Reading an antibody interface on PqqD

The surface this antibody Fv covers on coenzyme PQQ synthesis protein D (PqqD) from Microbacterium consists of an exposed strand, a hydrophobic patch between helices, and a rim bearing several acidic side chains.

Target sequence: MSGYRISPHTAWIEASEHDGPDHVVWAAHLGSGAQFEFTDTGWLIWMLLSDGIGDARALATELARIHAELGAEASRSPFDESTVSAFLADLLADGLVVIDV

Starting heavy and light chains: VH: QVQLVESGGGVVRPGRSLRLSCAASGFTLSLYPMNWVRQAPGKGLEWVAYINNEGDEKYYRDSVKGRFTISRDDSKNTLYLQMNSLRTEDTAVYYCARERNPFGVTRIGGPDMGVWGLGTTVTVSS VL: DIVMTQSPLSLSVTPGEPASISCRSSQSLQLLFDSSALDWYLQKPGHSPQLLIYLASNRASGVPDRFSGSGSGTEYTLKISRVEAEDVGVYYCMQDYEVPPTFGQGTKLEIK

Every structure described here, and every rise, fall or standstill in binding, is computed rather than measured. Numbering runs sequentially along each chain. Antibody residues are marked heavy or light, and unmarked residues belong to the target. Each variant is made from, and compared with, the parent sequence, meaning the best design so far, which changes only where stated.

1. Heavy Pro33 rests against Ala86 on a target helix. Does heavy P33W strengthen the antibody's hold? No, predicted binding gets much weaker. The variant has no reliable modelled pose, so the cause is uncertain, but tryptophan may be too large to sit so near the helix.

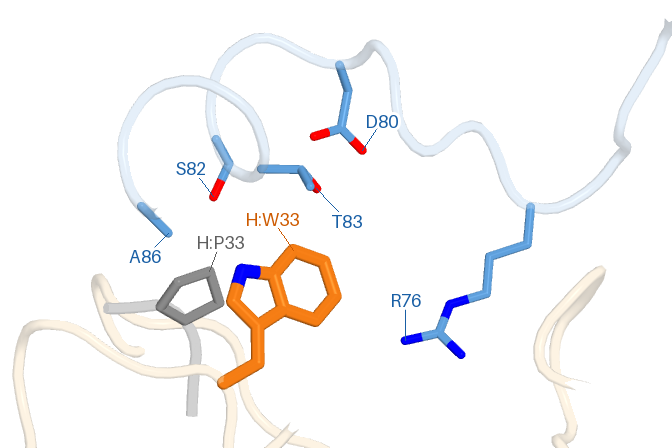
Heavy P33W is shown near Ser82, Thr83 and Ala86, with the old side chain gray, the new one orange and target residues blue. Throughout, dashed lines are the polar contacts of just the one model drawn; only those that persist from model to model count as bonds in the text.

2. Heavy Asn53 hydrogen-bonds to Ser82 and Ser85, while heavy Asn101 bonds to the Thr83 backbone and touches Phe87. Light Asp34 bonds to Asp40 through its backbone, and light Tyr97 meets His67, Ala74 and Pro78. Does a variant with heavy N53H, heavy N101F, light D34H and light Y97L retain less affinity than the parent sequence? Yes, it is predicted to retain less. Its placement is uncertain, and although lost hydrogen bonds could contribute, no single swap can be blamed.

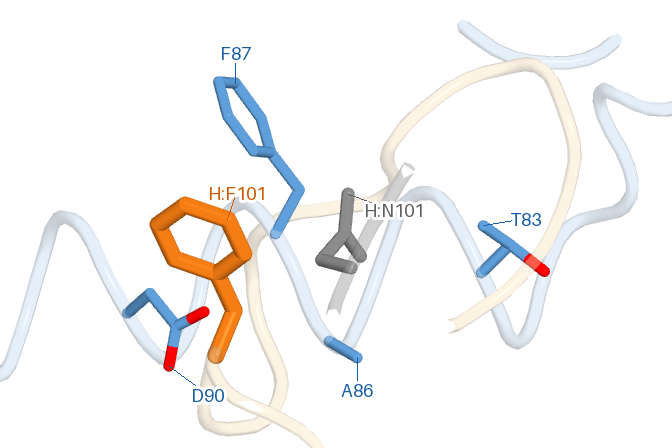
Heavy N101F is laid onto the earlier pose beside Thr83, Ala86, Phe87 and Asp90.

3. Heavy Phe103 sits in the hydrophobic patch, heavy Val105 touches Phe38 and Phe87, heavy Pro33 meets Ala86, and light Tyr97 lies against His67, Ala74 and Pro78. Where do heavy P33L, F103L and V105N with light Y97M belong: stronger binder, weaker binder, or no change? Much weaker binder, by prediction. No dependable pose emerges. Poorer hydrophobic packing is plausible, though the swaps cannot be separated.

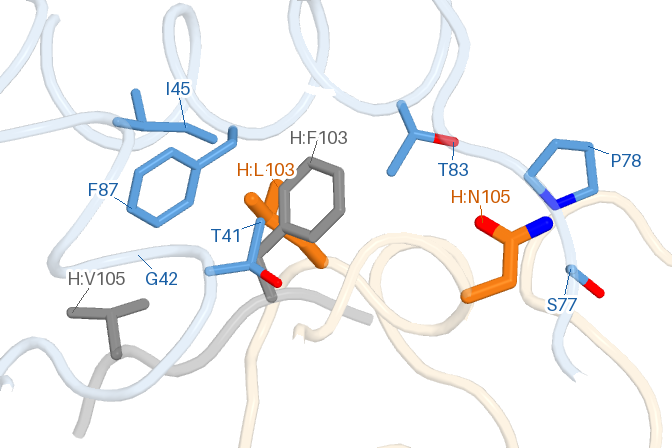
Heavy F103L and V105N appear with Thr41, Ile45, Thr83 and Phe87.

4. Light Ser35 hydrogen-bonds to Asp40 through both backbone and side chain. After light S35L, how well does the antibody bind? It is expected to bind far less well, and it cannot be placed with confidence. Leucine has no hydroxyl to offer the carboxylate and may crowd it as well.

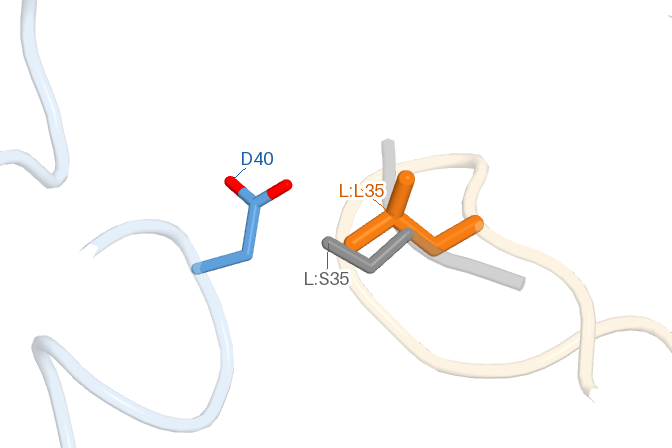
Light S35L is overlaid on the earlier pose next to Asp40.

5. Heavy Ile108 lies against Gln35 and Phe36 and shares a backbone hydrogen bond with Gln35. Does heavy I108P tighten the hold on the target? Yes, predicted binding strengthens greatly, and this variant becomes the parent sequence. Proline gives up the hydrogen bond but touches Ala34 as well as Gln35 and Phe36. Elsewhere, heavy Tyr32 reaches Ala86, and heavy Asp112 approaches the like-charged Asp90. The proline ring may stiffen heavy CDR3 in a shape that suits the strand, outweighing the lost bond.

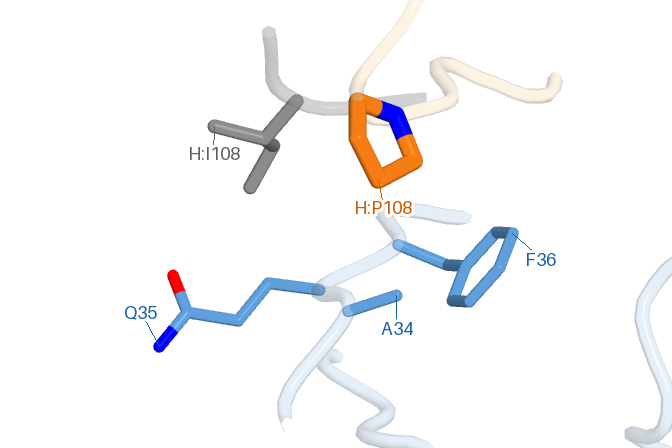
Heavy I108P is shown with Ala34, Gln35 and Phe36.

6. Heavy Arg107 leans on Phe36 and forms a salt bridge with Asp94. Does the heavy R107H variant keep less affinity than the parent sequence? Yes, its computed affinity is lower. Histidine still touches Phe36, but the salt bridge is gone, which probably explains the loss: this side chain is shorter and mostly uncharged.

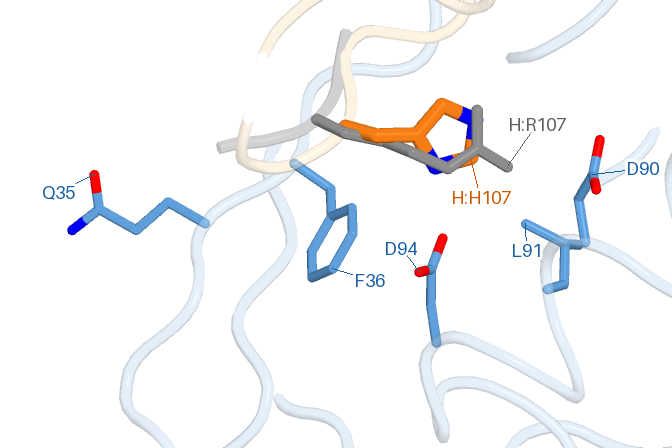
Heavy R107H appears with Phe36, Asp90, Leu91 and Asp94.

7. Heavy Phe103 nestles among Thr41, Ile45, Phe79, Thr83, Val84 and Phe87. Does heavy F103D give a stronger binder, a weaker binder, or no change? A far weaker binder is predicted, with no trustworthy pose. Aspartate would probably leave much of this pocket empty while burying a charge in largely nonpolar surroundings.

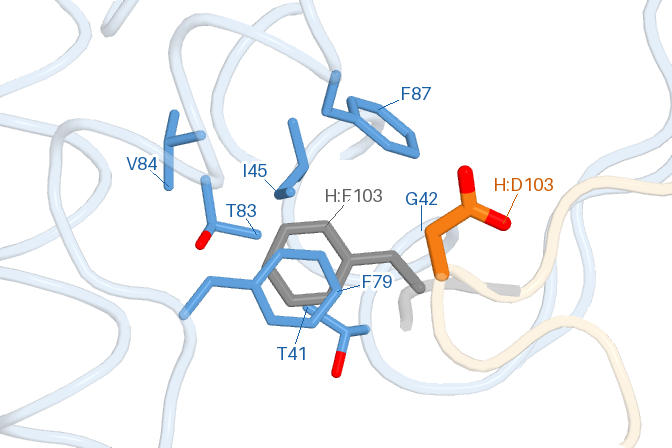
Heavy F103D is shown among Ile45, Phe79, Val84 and Phe87.

8. Light Phe33 contacts His23, Asp40 and Trp43. How well does the antibody bind after light F33T? Far less well than before, according to the prediction. Its position on the target is unresolved, but a small threonine seems unlikely to replace the broad face that phenylalanine presents to the histidine and tryptophan rings.

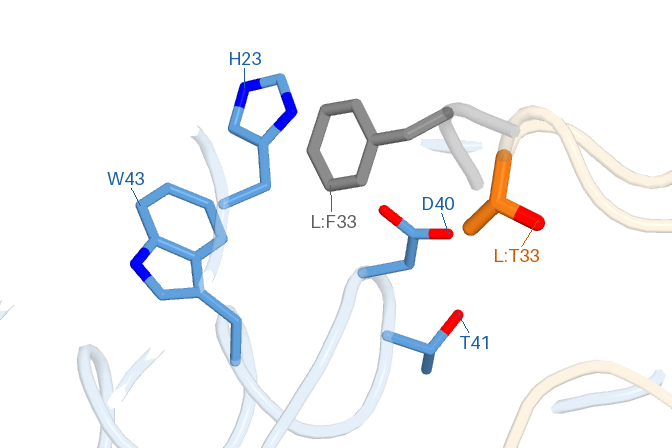
Light F33T is laid onto the earlier pose near His23, Asp40, Thr41 and Trp43.

9. Heavy Phe103 occupies the pocket lined by Ile45, Phe79, Val84 and Phe87. Does heavy F103R strengthen the antibody's grip? No, modelled binding gets much weaker, and no convincing pose is found. Since a positive charge fares poorly just as a negative one does, the pocket appears to need a nonpolar occupant.

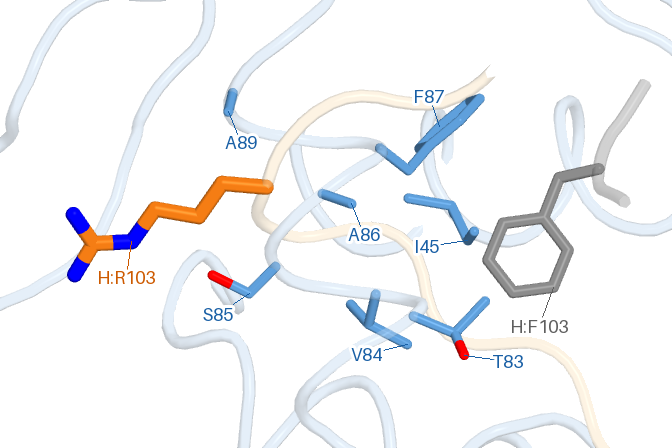
Heavy F103R is overlaid on the earlier pose with Ile45, Thr83, Val84 and Phe87.

10. Heavy Asn101 hydrogen-bonds to the Thr83 backbone and touches Phe87. Does the heavy N101Y variant retain less affinity than the parent sequence? Yes, it is predicted to retain much less. Its contacts cannot be read reliably, but a bulky ring may not fit where the small amide meets the helix. That would also agree with variant 2, which has phenylalanine here among other swaps.

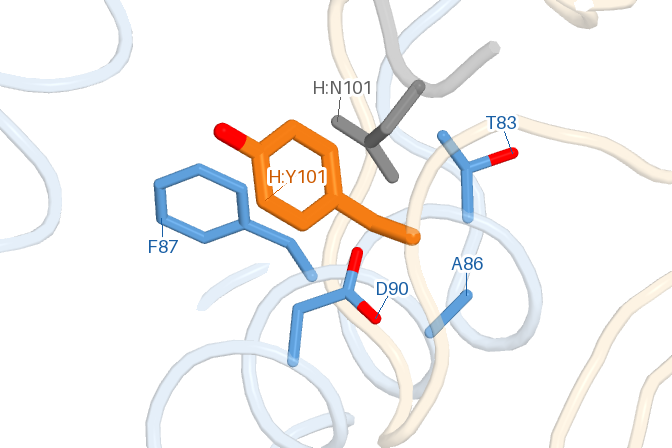
Heavy N101Y is laid onto the earlier pose beside Thr83, Ala86, Phe87 and Asp90.

11. In the parent sequence, light Asp34 only grazes Asp40. Which describes light D34G: stronger binder, weaker binder, or no change? Essentially no change is predicted, so the swap is not kept. The backbones of light Gly34 and light Phe33 now bond to Asp40, while light Ser35 loses its side-chain bond to it. These shifts may roughly cancel.

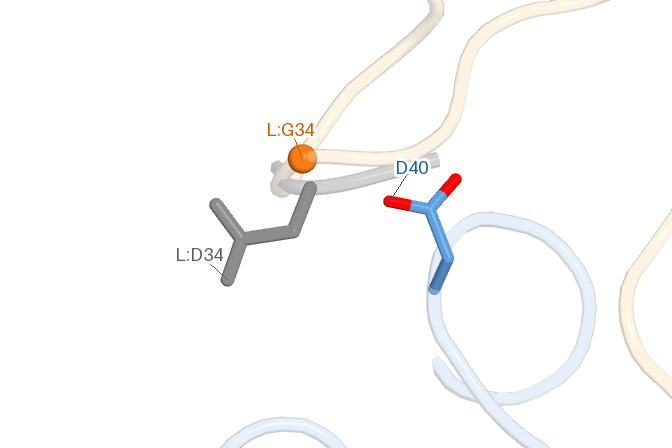
Light D34G is shown next to Asp40.

12. Heavy Thr106 pairs with Glu37, backbone to backbone. After heavy T106K, how well does the antibody bind? It is expected to bind about as well as before, and threonine stays. Lysine preserves the backbone bond but forms no salt bridge with Glu37, and light Tyr97 slips away from Ala74. A contact made through the main chain can apparently tolerate a different side chain.

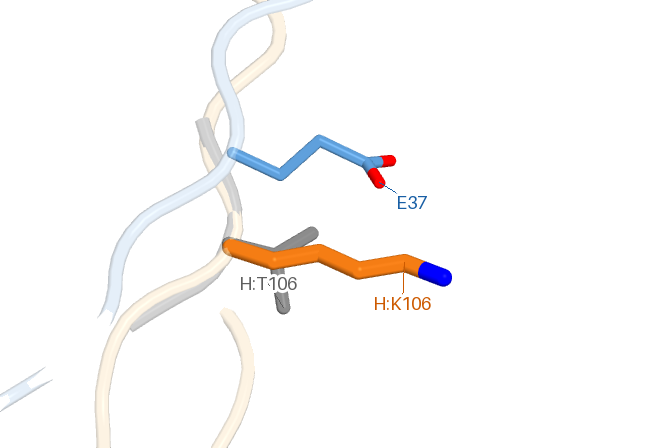
Heavy T106K is shown beside Glu37.

13. Does heavy T106G, at the same threonine whose backbone pairs with Glu37, strengthen the hold on the target? No, computed binding gets much weaker. The bond to Glu37 survives, but heavy Gly104 loses its backbone pairing with Thr39. Glycine is much more flexible than threonine or lysine, so it may loosen the extended segment running along the target strand.

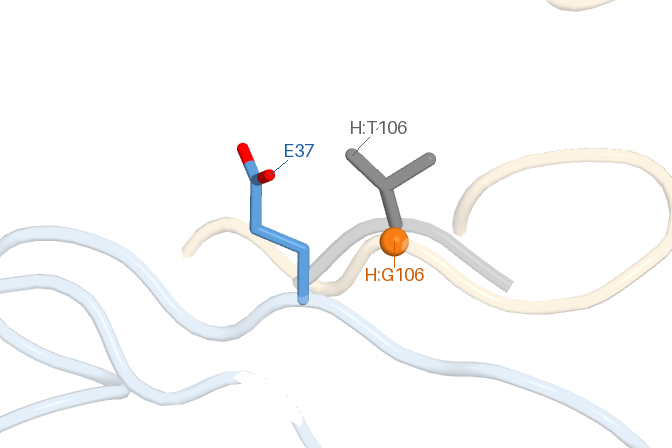
Heavy T106G is shown beside Glu37.

14. Heavy Arg100 makes no lasting contact with the target. Does the heavy R100K variant keep less affinity than the parent sequence? No, it is predicted to hold more, and it becomes the new parent sequence. Lysine makes no lasting contact either, but the backbones of heavy Pro102 and heavy Gly104 now bond to Thr41, which light Leu31 also touches. Heavy Asp112 no longer sits close to Asp90. The benefit seems indirect, perhaps through a resettling of heavy CDR3.

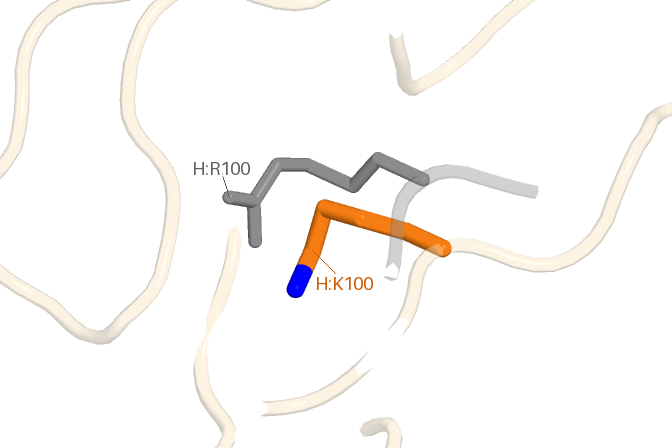
Heavy R100K is shown with no target residue close enough to be drawn.

15. Light Leu32 touches Thr41, Ile66, His67, Leu70 and Phe79. Where does light L32Y fall: stronger binder, weaker binder, or no change? Much weaker binder, in the prediction. Tyrosine adds contacts with Leu44 and Leu63, and hydrogen bonds to Asp40 and the Leu63 backbone. However, heavy Pro102 and heavy Gly104 lose their bonds to Thr41, and heavy Asn53 loses its bond to the Ser82 backbone. The larger ring may win local contacts at the cost of unseating the heavy chain.

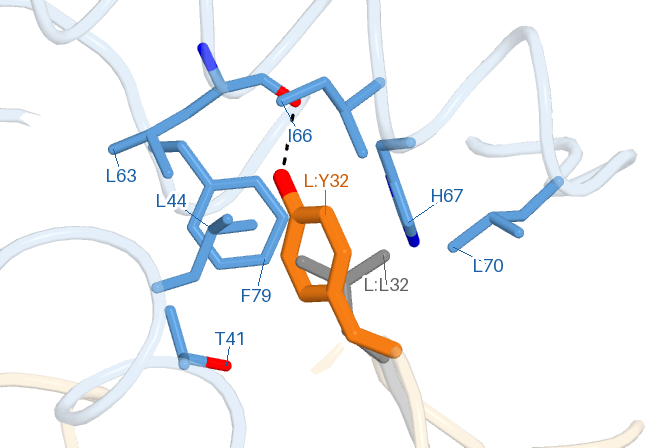
Light L32Y appears among Thr41, Leu44, Leu63, Ile66, His67, Leu70 and Phe79.

16. Heavy Glu99 has no persistent partner on the target. How well does the antibody bind after heavy E99L? Less well than before, by computation. Leucine also lacks a partner. Heavy Phe103 gains contact with Thr83 and heavy Val105 with Phe87, but heavy Pro102 loses its Thr41 bond and Phe79 contact, and heavy Asn53 loses its bond to the Ser82 backbone. A change at the base of heavy CDR3 may shift how its tip sits.

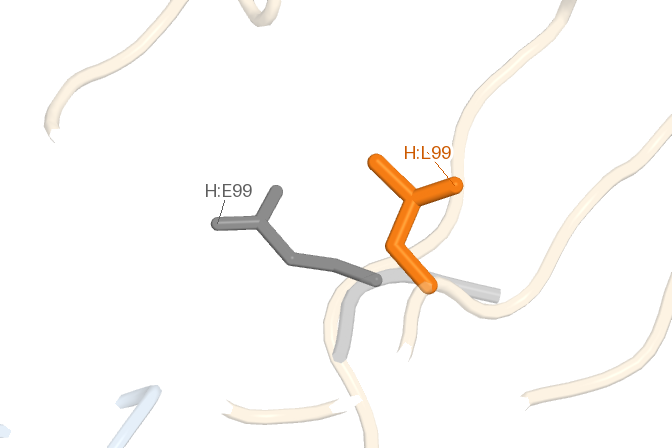
Heavy E99L is shown without target residues, as none lies near enough.

17. Heavy Asn52 bonds to Ser82, heavy Phe103 fills the pocket, and light Ser35 bonds to Asp40. Light Leu31 touches Thr41, Pro78 and Phe79 and bonds to His67 through its backbone. Do heavy N52L, heavy F103S, light L31N and light S35Y together strengthen the hold? No, predicted binding gets far weaker, and the pose is uncertain. Earlier single swaps make heavy 103 and light 35 plausible causes, but this variant isolates neither.

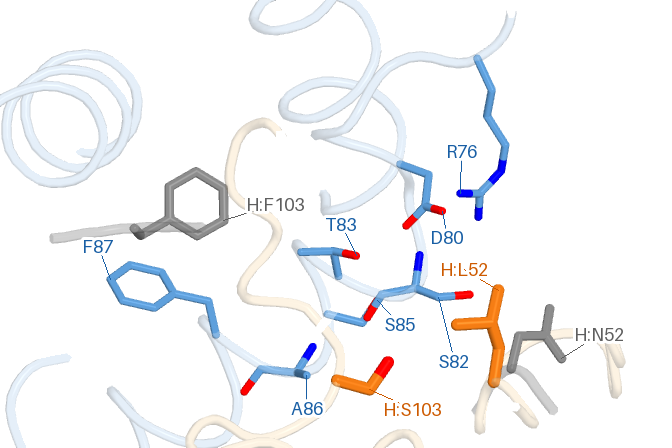
Heavy F103S and N52L are laid onto the earlier pose near Arg76, Ser82, Thr83 and Phe87.

18. Heavy Gly104 bonds through its backbone to Thr39 and Thr41, light Val99 just brushes Arg76, and heavy Glu99 and heavy Met113 have no stable target contact. Does a variant with heavy E99L, G104N and M113N plus light V99L retain less affinity than the parent sequence? No, it is predicted to hold more, and all four swaps are kept. Heavy Asn104 preserves the backbone bonds and also lies against Thr39, light Leu99 settles against Arg76, and heavy Leu99 and heavy Asn113 remain without steady partners. Light Leu32 trades His67, Leu70 and Phe79 for Asp40. The new packing may help, but no single swap earns the credit, and heavy E99L is unfavorable on its own.

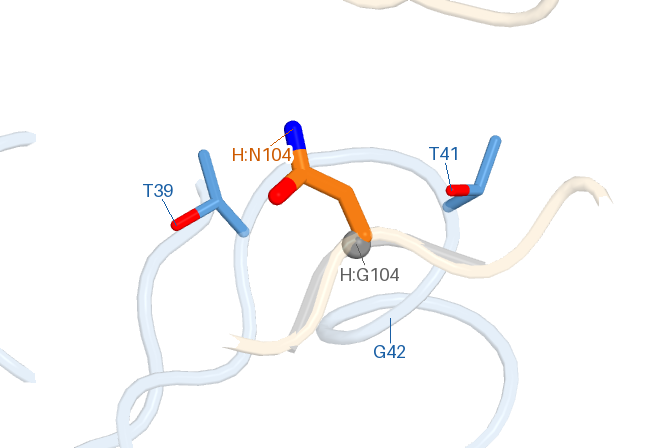
Heavy G104N is shown with Thr39, Thr41 and Gly42.

Variant 18 is the best design overall and is predicted to bind far better than the start, with a confidently modelled interface. It carries heavy E99L, R100K, G104N, I108P and M113N, together with light V99L.

Final sequences: VH: QVQLVESGGGVVRPGRSLRLSCAASGFTLSLYPMNWVRQAPGKGLEWVAYINNEGDEKYYRDSVKGRFTISRDDSKNTLYLQMNSLRTEDTAVYYCARLKNPFNVTRPGGPDNGVWGLGTTVTVSS VL: DIVMTQSPLSLSVTPGEPASISCRSSQSLQLLFDSSALDWYLQKPGHSPQLLIYLASNRASGVPDRFSGSGSGTEYTLKISRVEAEDVGVYYCMQDYELPPTFGQGTKLEIK

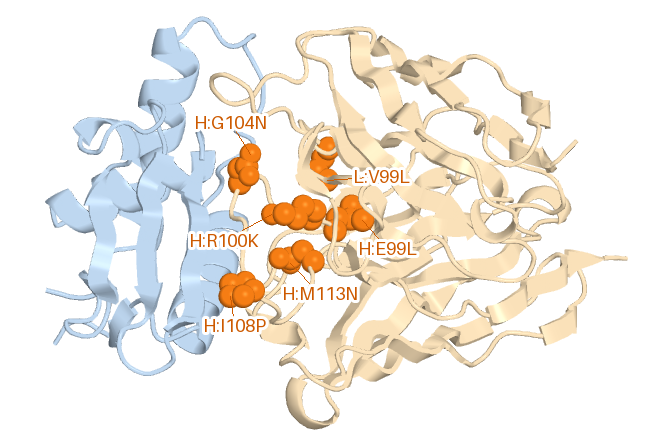
The final complex shows the target in pale blue and the antibody in pale orange, with side chains that differ from the start as orange spheres.

On this target, the predictions favor a heavy CDR3 that both fills the hydrophobic pocket and follows the exposed strand. That means phenylalanine at heavy 103, backbone pairing from heavy 104 and 106 to Thr39 and Glu37, arginine at heavy 107 to reach Asp94, and proline at heavy 108. Threonine or lysine serves at heavy 106, and lysine is preferred to arginine at heavy 100 despite having no steady contact. In the light chain, they favor leucine at 32, an aromatic ring at 33 against His23 and Trp43, and a small hydrogen-bond donor at 35 for Asp40, while light 34 accepts aspartate or glycine.

The predictions argue against charge at heavy 103, glycine at heavy 106, large rings at heavy 33, heavy 101 or light 32, and a bulky side chain at light 35. Extra contacts at one position seem worthwhile only when the rest of the interface stays well seated.